# A minibinder for the head-tail adaptor protein of Paracoccus

A leucine sits on a helix of the Paracoccus head-tail adaptor protein, with an arginine next to it and loops nearby that mix hydrophobic and charged side chains. This patch was the site for an 82-residue helical minibinder.

The target sequence, possibly a single domain of the protein: MSEDHLRSGRRRDTVVFQSPVESRDRDGKLVQGWEDQFTVSAHVKPLRGSEAVMQARVSARAPAILSVRLSAQTLRIMADWRAVVEGRIFDLKELPRRTNRPRFLEMLVEAGG

The starting binder: SEEESEEFLKEMKKHFKKQFKKFAKKVKSSDNPSEEAEQLFEFLRNALEIVLGVEELDAEDKEEIKEFFQSMFQKFAKLLNQ

Here is the predicted structure of the unmutated complex.
């Protein structure tokens, strides 16, 4: 139904989640693309300090925590999807998980592109 | 509210059925079907854990969820045995 009620007092971003789509050209070669699935409000927390150092040893890209409200749509997010925030592409590094706050999901993402 | 929970369950089932069909097609056409199957299994297991933790769901709703996901896991097992 409608997006949740992220209101004043928090930074909100509009995030488009995309799933991978493969097709074959006339030669049978796989062509990689992306399909928009839905748009939601989200919070992006860049990792820094000791958190960023630990994540950088696993990945050479900028890590962040992406938080969204739990919904029938956000439950659909798979680990091979990506998130687009204001034109920036973030690859998912894990499936969304519950937080201590009810009705929220968090997931580790990396800026890429 | 009860109406919000019922709508959530209805929309969840609808979306998961559609997503499973798309994923099953992807597994059949994949060059690496076992990797795709493992991703679907992890997705379903994670989703079930999340939904069962929703506090607004009563015991009847949780049984409905368990039955739905059991059906999805059965379809998953059949997909692997083809």
């Amino acid at each position: 139904m409608s997006e949740d009620h992220l209101r004043s007092g928090r930074r909100r971003d509009t995030v488009v989640f995309q799933s991978p789509v493969e097709s074959r050209d006339r030669d049978g070669k796989l062509v990689q693309g992306w399909e928009d699935q839905f748009t939601v409000s989200a919070h992006v927390k860049p990792l820094r300090g000791s958190e960023a150092v630990m994540q950088a040893r696993v990945s050479a890209r900028a890590p962040a925590i992406l938080s969204v409200r739990l919904s029938a749509q956000t439950l659909r997010i798979m680990a091979d999807w990506r998130a687009v925030v204001e034109g920036r592409i973030f690859d998912l590094k894990e499936l969304p998980r519950r937080t201590n706050r009810p009705r929220f999901l968090e997931m580790l993402v990396e800026a890429g592109g | 509210s009860e109406e919000e929970s019922e709508e959530f369950l209805k929309e969840m089932k609808k979306h998961f059925k559609k997503q499973f069909k798309k994923f099953a097609k992807k597994v059949k056409s994949s060059d690496n079907p076992s990797e795709e199957a493992e991703q679907l299994f992890e997705f379903l297991r994670n989703a079930l854990e999340i939904v069962l933790g929703v506090e607004e769901l009563d015991a009847e709703d949780k049984e409905e969820i368990k039955e739905f996901f059991q059906s999805m896991f059965q379809k998953f097992a059949k997909l692997l045995n083809q």

All structures and binding effects described here were predicted by computation, and none was measured.

In the starting model, binder residues F8, M12 and F16 of helix 1 and F43, I50 and V51 of helix 2 surrounded that leucine, target L75. Binder Q19 hydrogen-bonded to target R76, and binder N46 to the backbone of target P96. Each design below was made by mutating the running best, initially the starting binder, and was compared with it.

## 1. F16→M, L40→F, N46→L and E56→I

Together these mutations were predicted to be very harmful. The design had no reliable placement on the target, so its contacts could not be read. Previously, F16 had rested on target L75, N46 had bonded to the target's P96 backbone, and E56 had formed a salt bridge with target R103, while L40 made no lasting contact. Leucine and isoleucine side chains cannot supply those polar interactions, a possible reason for the loss.

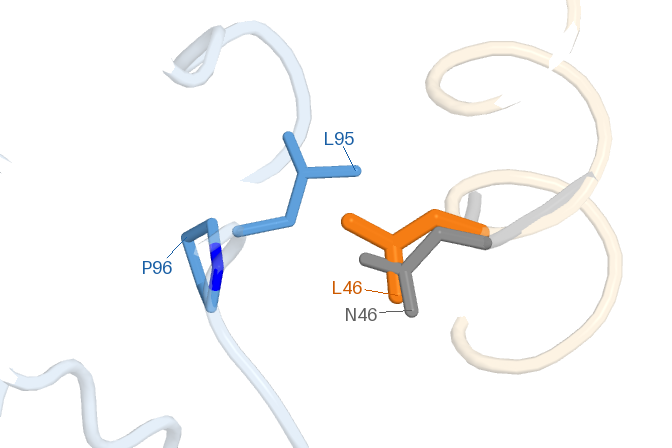
N46→L beside target L95 and P96, with the variant laid onto the earlier pose; the old side chain is gray, the new one orange and the target's residues blue. Dashes in these pictures mark polar contacts in a single prediction; the text counts only contacts that most of the models share.

## 2. H15→A

The calculation favored H15→A, and this design became the running best. In helix 1, the histidine had lain against target A72 and R76; the alanine kept only the contact with R76. The contacts do not explain the gain, although alanine suits helices well and may have left the arginine more room.

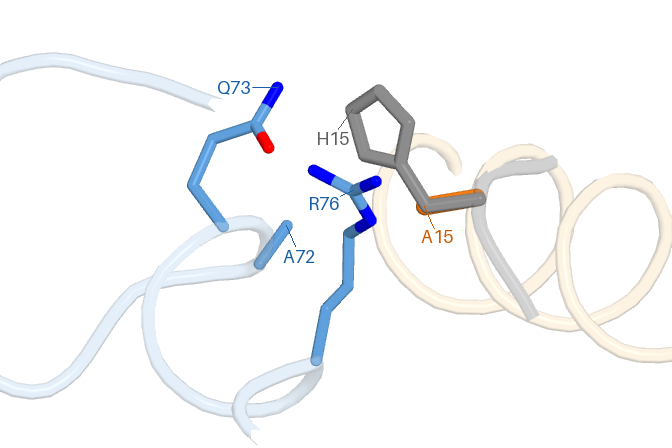
H15→A with target A72, Q73 and R76.

## 3. F43→I

F43→I was strongly disfavored by the calculation. From helix 2, the phenylalanine ring had spanned target L75, R76, I77 and M78, whereas isoleucine reached only M78. Binder F16 gained a contact with target R76, evidently without making up the loss. In these surroundings, a shorter, branched side chain seemed a poor substitute for a broad ring.

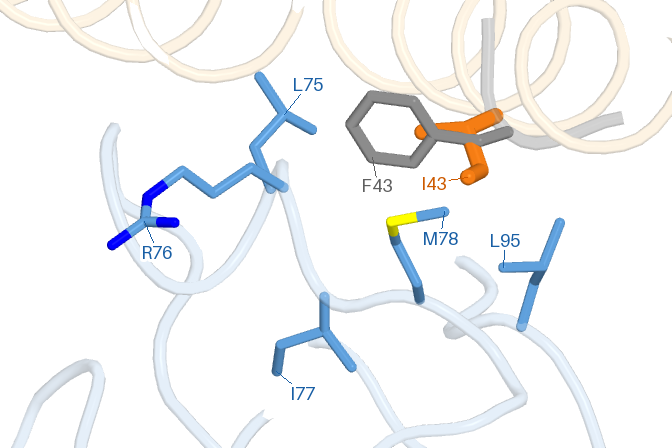
F43→I with target L75, R76, I77, M78 and L95.

## 4. A77→K

The binder's A77→K was predicted to be harmless, though no improvement, and was not kept. Neither alanine nor lysine at this helix 3 position made steady contact with the target, which probably explains why the added length and charge mattered so little.

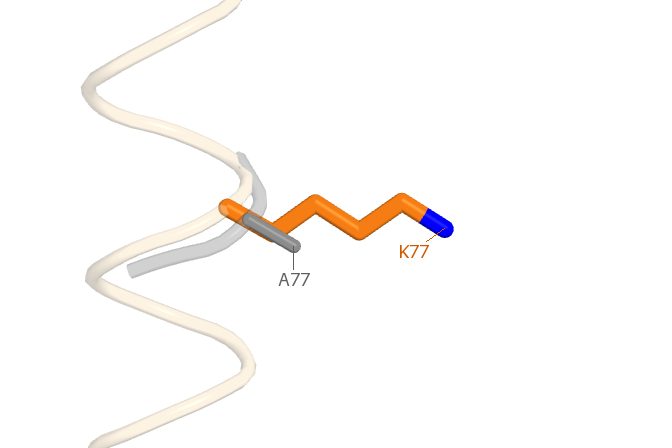
The binder's A77→K, with no target residue near enough to be drawn.

## 5. N46→I

With N46→I, the prediction was of severe harm. Isoleucine still lay against target L95, but the hydrogen bond from this helix 2 position to the target's P96 backbone was gone. Binder F43 also lost target I77, while binder K22 gained a salt bridge with target E35. The likely cost was covering a polar backbone group without offering it a partner.

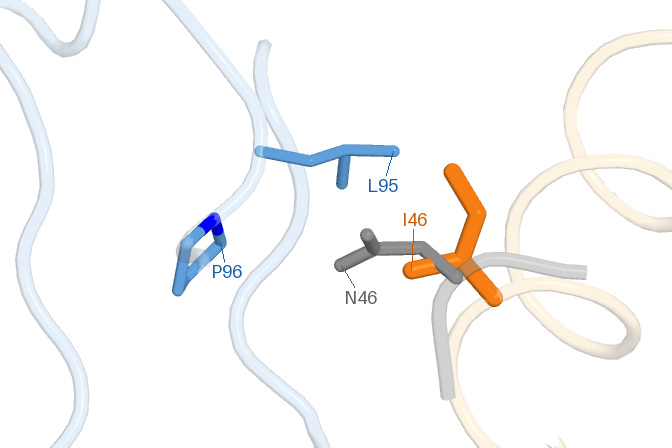
N46→I with target L95 and P96.

## 6. F16→V, E42→R, I50→L and G53→T

The calculation heavily disfavored this combination. V16 only grazed target L75, where the phenylalanine had packed, and R42 gave up a faint contact with target L95. L50 kept target L75, R98 and L105 but lost L70. T53 hydrogen-bonded to target R98 through both backbone and side chain, yet binder F8 left L75 and binder F43 left target R76 and I77. The new bonds may have been outweighed by looser packing, though no single mutation can be blamed.

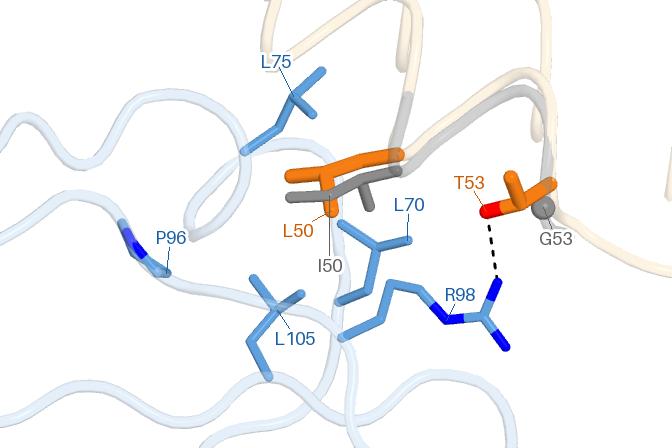
I50→L and G53→T with target L70, L75, P96, R98 and L105.

## 7. F16→Q, Q39→A, F43→V and V51→L

This set was predicted to be harmless overall, and the running best stayed in place. V43 retained only target M78, much like the isoleucine of design 3. However, Q16 traded packing on target L75 for a hydrogen bond to its backbone, L51 kept touching L75, and A39 remained marginal near M78. Binder K22 paired with target E35, while binder F8 and M12 left L75 and E56 lost its salt bridge. The new polar contacts perhaps compensated, showing that the ring at 43 was dispensable in at least one setting.

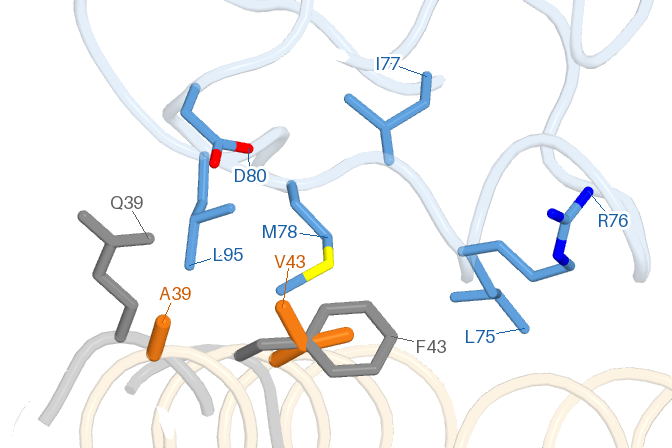
F43→V and Q39→A with target L75, R76, I77, M78, D80 and L95.

## 8. Q39→E, E42→D, N46→H and I50→F

These helix 2 mutations were predicted to be highly harmful, and no dependable complex emerged. Q39 and E42 had been peripheral, but N46 had bonded to the target's P96 backbone and I50 had fitted among target L70, L75, R98 and L105. Rigid rings at both positions may have been too bulky, although this remains a guess.

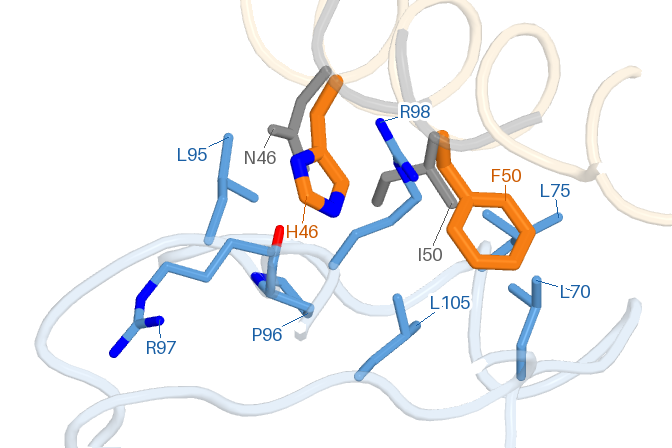
I50→F and N46→H, laid onto the earlier pose, with target L70, L75, L95, P96, R98 and L105.

## 9. E11→D, F43→W, N46→L and E49→D

The calculation disfavored this design. W43 packed against target R76 and M78 and hydrogen-bonded to the backbone of L75, as an indole NH can, but no longer packed on L75 or I77. L46 kept target L95 and lost the bond to P96. D11 still brushed target A72, and D49 lost a slight contact with target R98. The missing bond at 46 was a plausible cost, and aspartate is also a poorer helix former than glutamate.

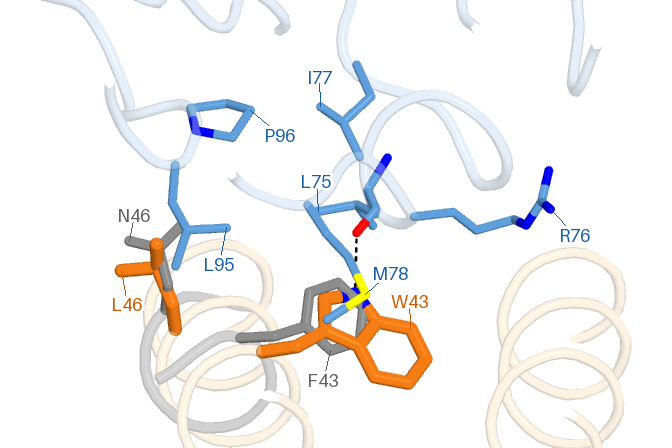
F43→W and N46→L with target L75, R76, I77, M78, L95 and P96.

## 10. V54→T

V54→T made no appreciable difference in the calculation and was not carried forward. In the loop after helix 2, valine had leaned on target R103; threonine, similar in shape but polar, merely skimmed target R98. This contact at the edge of the site apparently contributed little.

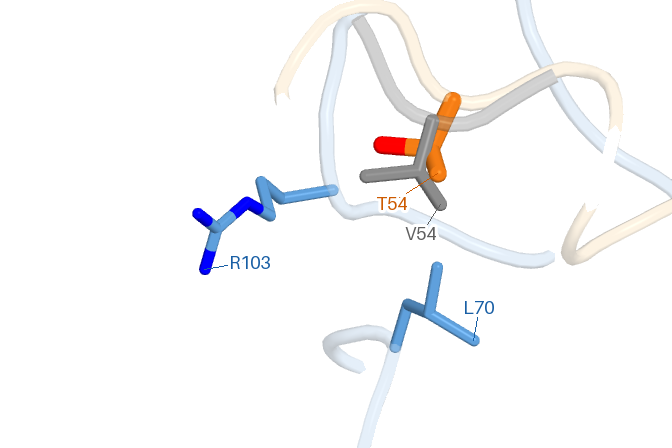
V54→T with target L70 and R103.

## 11. F16→L, L40→F, N46→R and E49→R

In combination, these were predicted to be harmful. R46 hydrogen-bonded to the backbone of target L95 and P96, L16 still touched target L75, F40 stayed marginal at target M78, and R49 had no stable partner. Along helix 1, however, F8 lost L75, Q19 lost its bond to the target's R76 backbone, F23 lost M78, and K22 came close to the like-charged R76. Backbone bonding from position 46 was thus not sufficient, perhaps because helix 1 sat less well.

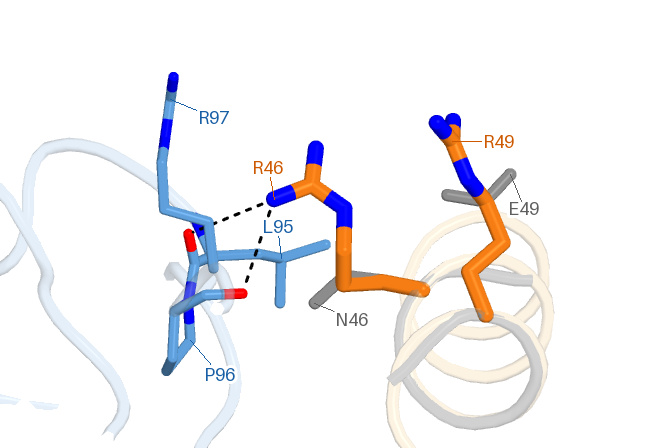
N46→R and E49→R with target L95, P96 and R97.

## 12. A15→G, I50→V, V51→I and G53→R

This design was sharply disfavored, and the calculation found no convincing way to seat it. A15 had touched target R76, I50 and V51 had both met target L75, and G53 had lain near target R98. Glycine could have weakened helix 1, and an arginine at 53 could have been repelled by R98, but the effects cannot be separated.

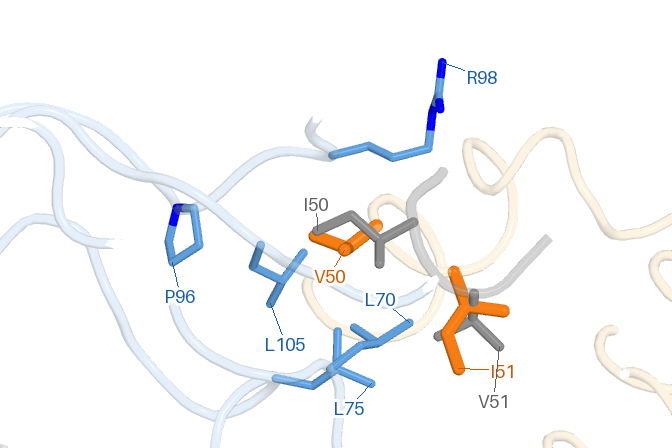
I50→V and V51→I with target L70, L75, P96, R98 and L105.

## 13. N46→K

A large harmful effect was predicted for N46→K. Lysine lay along target L95 and R97 without bonding to the P96 backbone, and it brought a positive charge to an arginine-rich loop. As in design 5, binder F43 lost target I77 and binder K22 paired with target E35. Being polar was evidently not enough; the short reach and neutral amide of asparagine seemed to suit this spot.

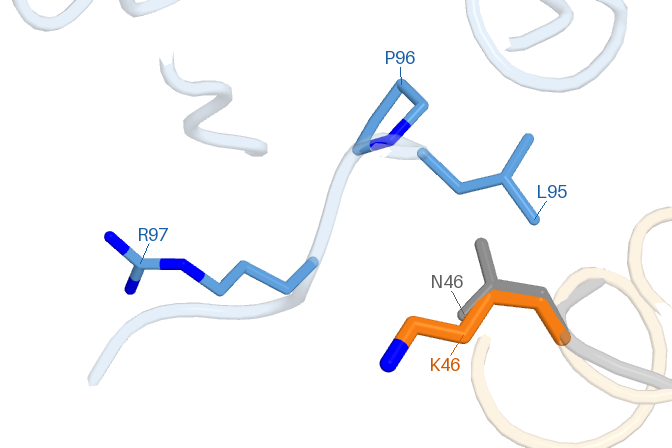
N46→K with target L95, P96 and R97.

## 14. E11→D, A15→M, Q39→L and I50→M

The calculation strongly disfavored these mutations and gave no trustworthy binding arrangement. E11 and Q39 had made only glancing contacts, whereas A15 had sat against target R76 and I50 among the target's leucines. Long methionines might have crowded either place, but without a structure the cause stayed unresolved.

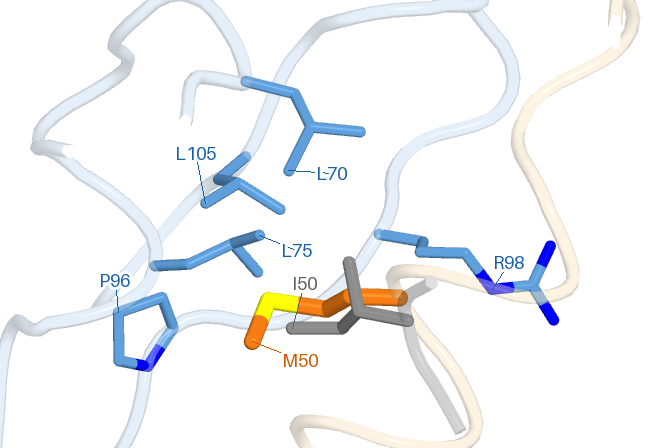
I50→M with target L70, L75, P96, R98 and L105.

## 15. F16→L

On its own, F16→L was predicted to be harmful. Leucine still packed against target L75, but binder F8 lost that residue and binder F43 lost target I77. The ring may therefore have helped to position neighboring side chains in both helices. This mutation could also have contributed to the result of design 11.

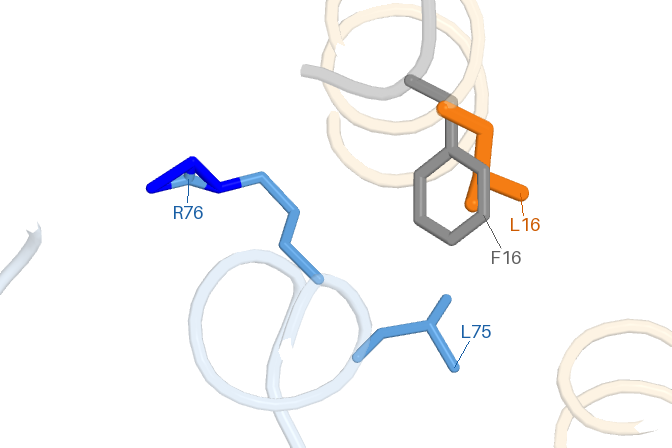
F16→L with target L75 and R76.

## 16. L40→Y, E42→K, I50→V and F76→L

The set was predicted to be helpful, and all four mutations entered the new running best. Y40 packed against target M78, which leucine had hardly reached, while binder F23 let go of it. V50 kept target L75, R98 and L105 but not L70. K42 only brushed target L95, and the binder's position 76, in helix 3, remained out of contact. Binder F16 gained target R76, and binder K22 formed a salt bridge with target E35.

An aromatic ring against methionine is a plausible source of the gain, but no mutation was tested alone. I50→V had also been part of design 12, and the K22 salt bridge had appeared in disfavored designs too.

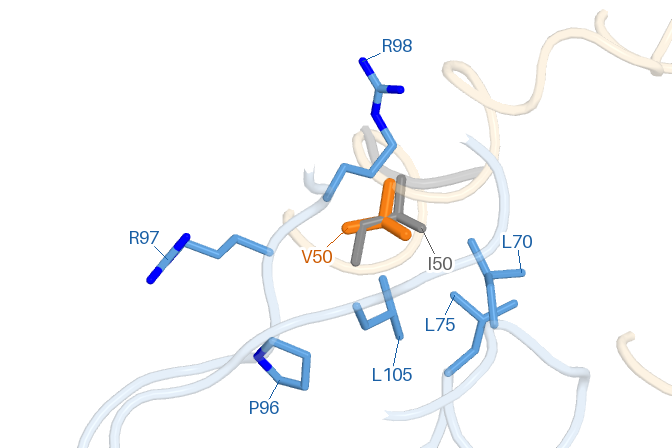
I50→V with target L70, L75, P96, R97, R98 and L105.

## 17. Q19→N

Q19→N was heavily disfavored by the calculation. From helix 1, glutamine had packed against target R76 and hydrogen-bonded to both its backbone and its side chain. Asparagine, one methylene shorter, scarcely touched it, and binder F16 lost R76 as well. Since the amide was retained, the loss most likely came from insufficient reach.

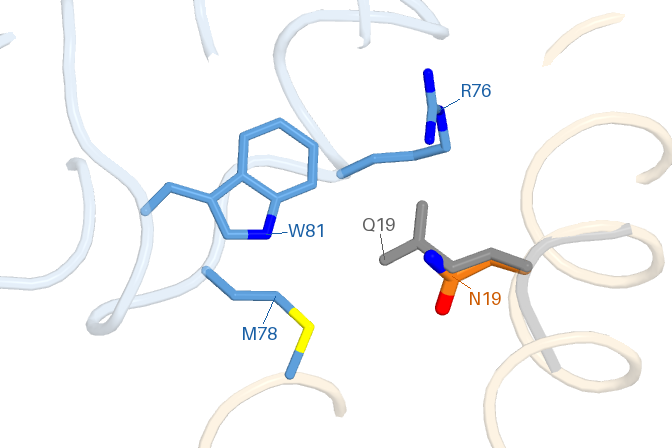
Q19→N with target R76, M78 and W81.

## 18. A15→P

The prediction for A15→P was essentially neutral, so alanine was retained. Proline made only slight contact with target R76; binder F8 lost target L70 and L75, while binder A47 gained L75. Proline usually disturbs a helix, and the contacts do not show why it was tolerated here.

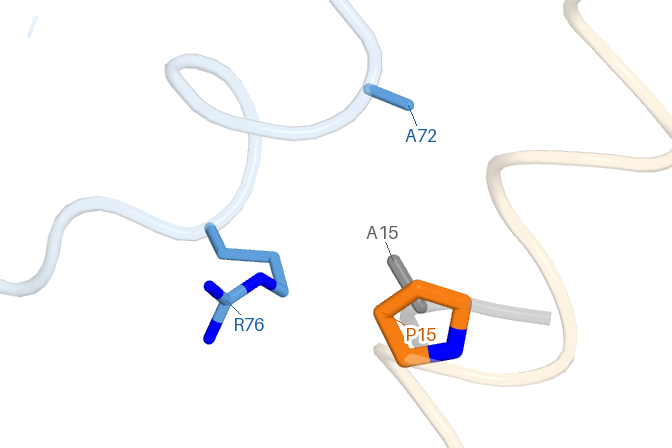
A15→P with target A72 and R76.

## 19. F16→K

F16→K was predicted to be very harmful. The ring had covered target L75 and R76, but lysine made no steady contact. Binder M12 lost L75, Q19 lost its bond to the R76 side chain, and K22 lost target E35. Unlike the neutral glutamine of design 7, lysine offered no replacement bond, and its charge was probably unwelcome between a leucine and an arginine.

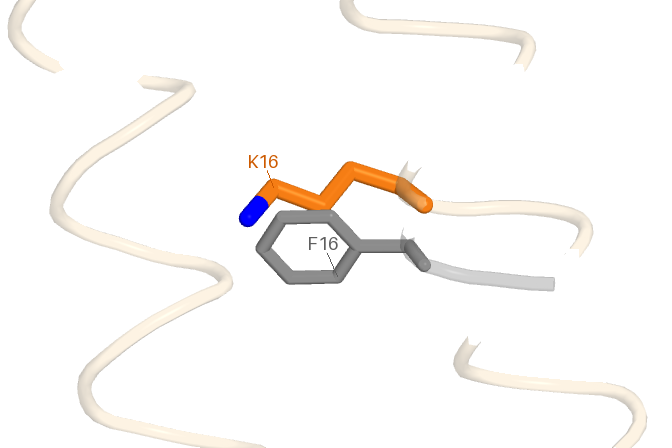
F16→K, with the old binder laid onto the new pose and no target residue near enough to be drawn.

## What the target wants from a binder

The best overall was design 16, carrying H15→A, L40→Y, E42→K, I50→V and F76→L. The calculation favored it strongly over the starting binder and modelled its interface with confidence.

Its sequence: SEEESEEFLKEMKKAFKKQFKKFAKKVKSSDNPSEEAEQYFKFLRNALEVVLGVEELDAEDKEEIKEFFQSMFQKLAKLLNQ

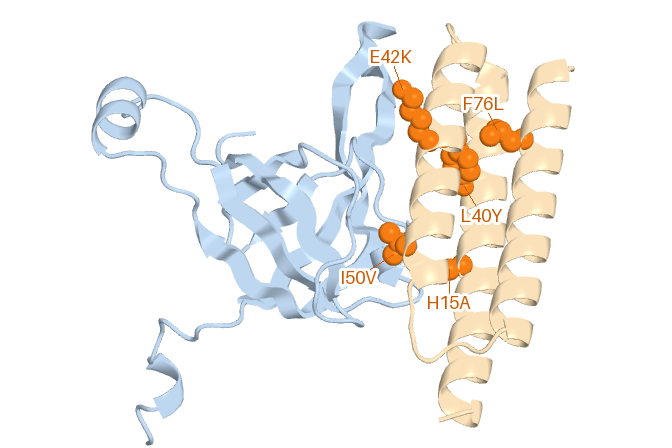
The final complex, with the target pale blue, the binder pale orange and side chains that differ from the start as orange spheres.

The predictions favored a hydrophobic cover for target L75, supplied by binder F8, M12, F16, V50 and V51, with F43 and Y40 extending it to target M78. Phenylalanine was the safest choice at 16 and 43, although glutamine and valine were tolerated there together in one combination. Position 50 appeared to suit isoleucine or valine, and alanine was preferred to histidine at 15.

The clearest polar preferences were for neutral amides of matching length: glutamine at 19 for target R76, and asparagine at 46 for the target's P96 backbone. Every design that replaced either was disfavored. Salt bridges from binder K22 and E56 to target E35 and R103 bordered the site, but their separate value was not established.

The calculations argued against shortening Q19, replacing N46, putting leucine or lysine at 16, or making F43→I alone. Leucine, methionine and phenylalanine at 50 also warranted caution, though each was tried only alongside other mutations.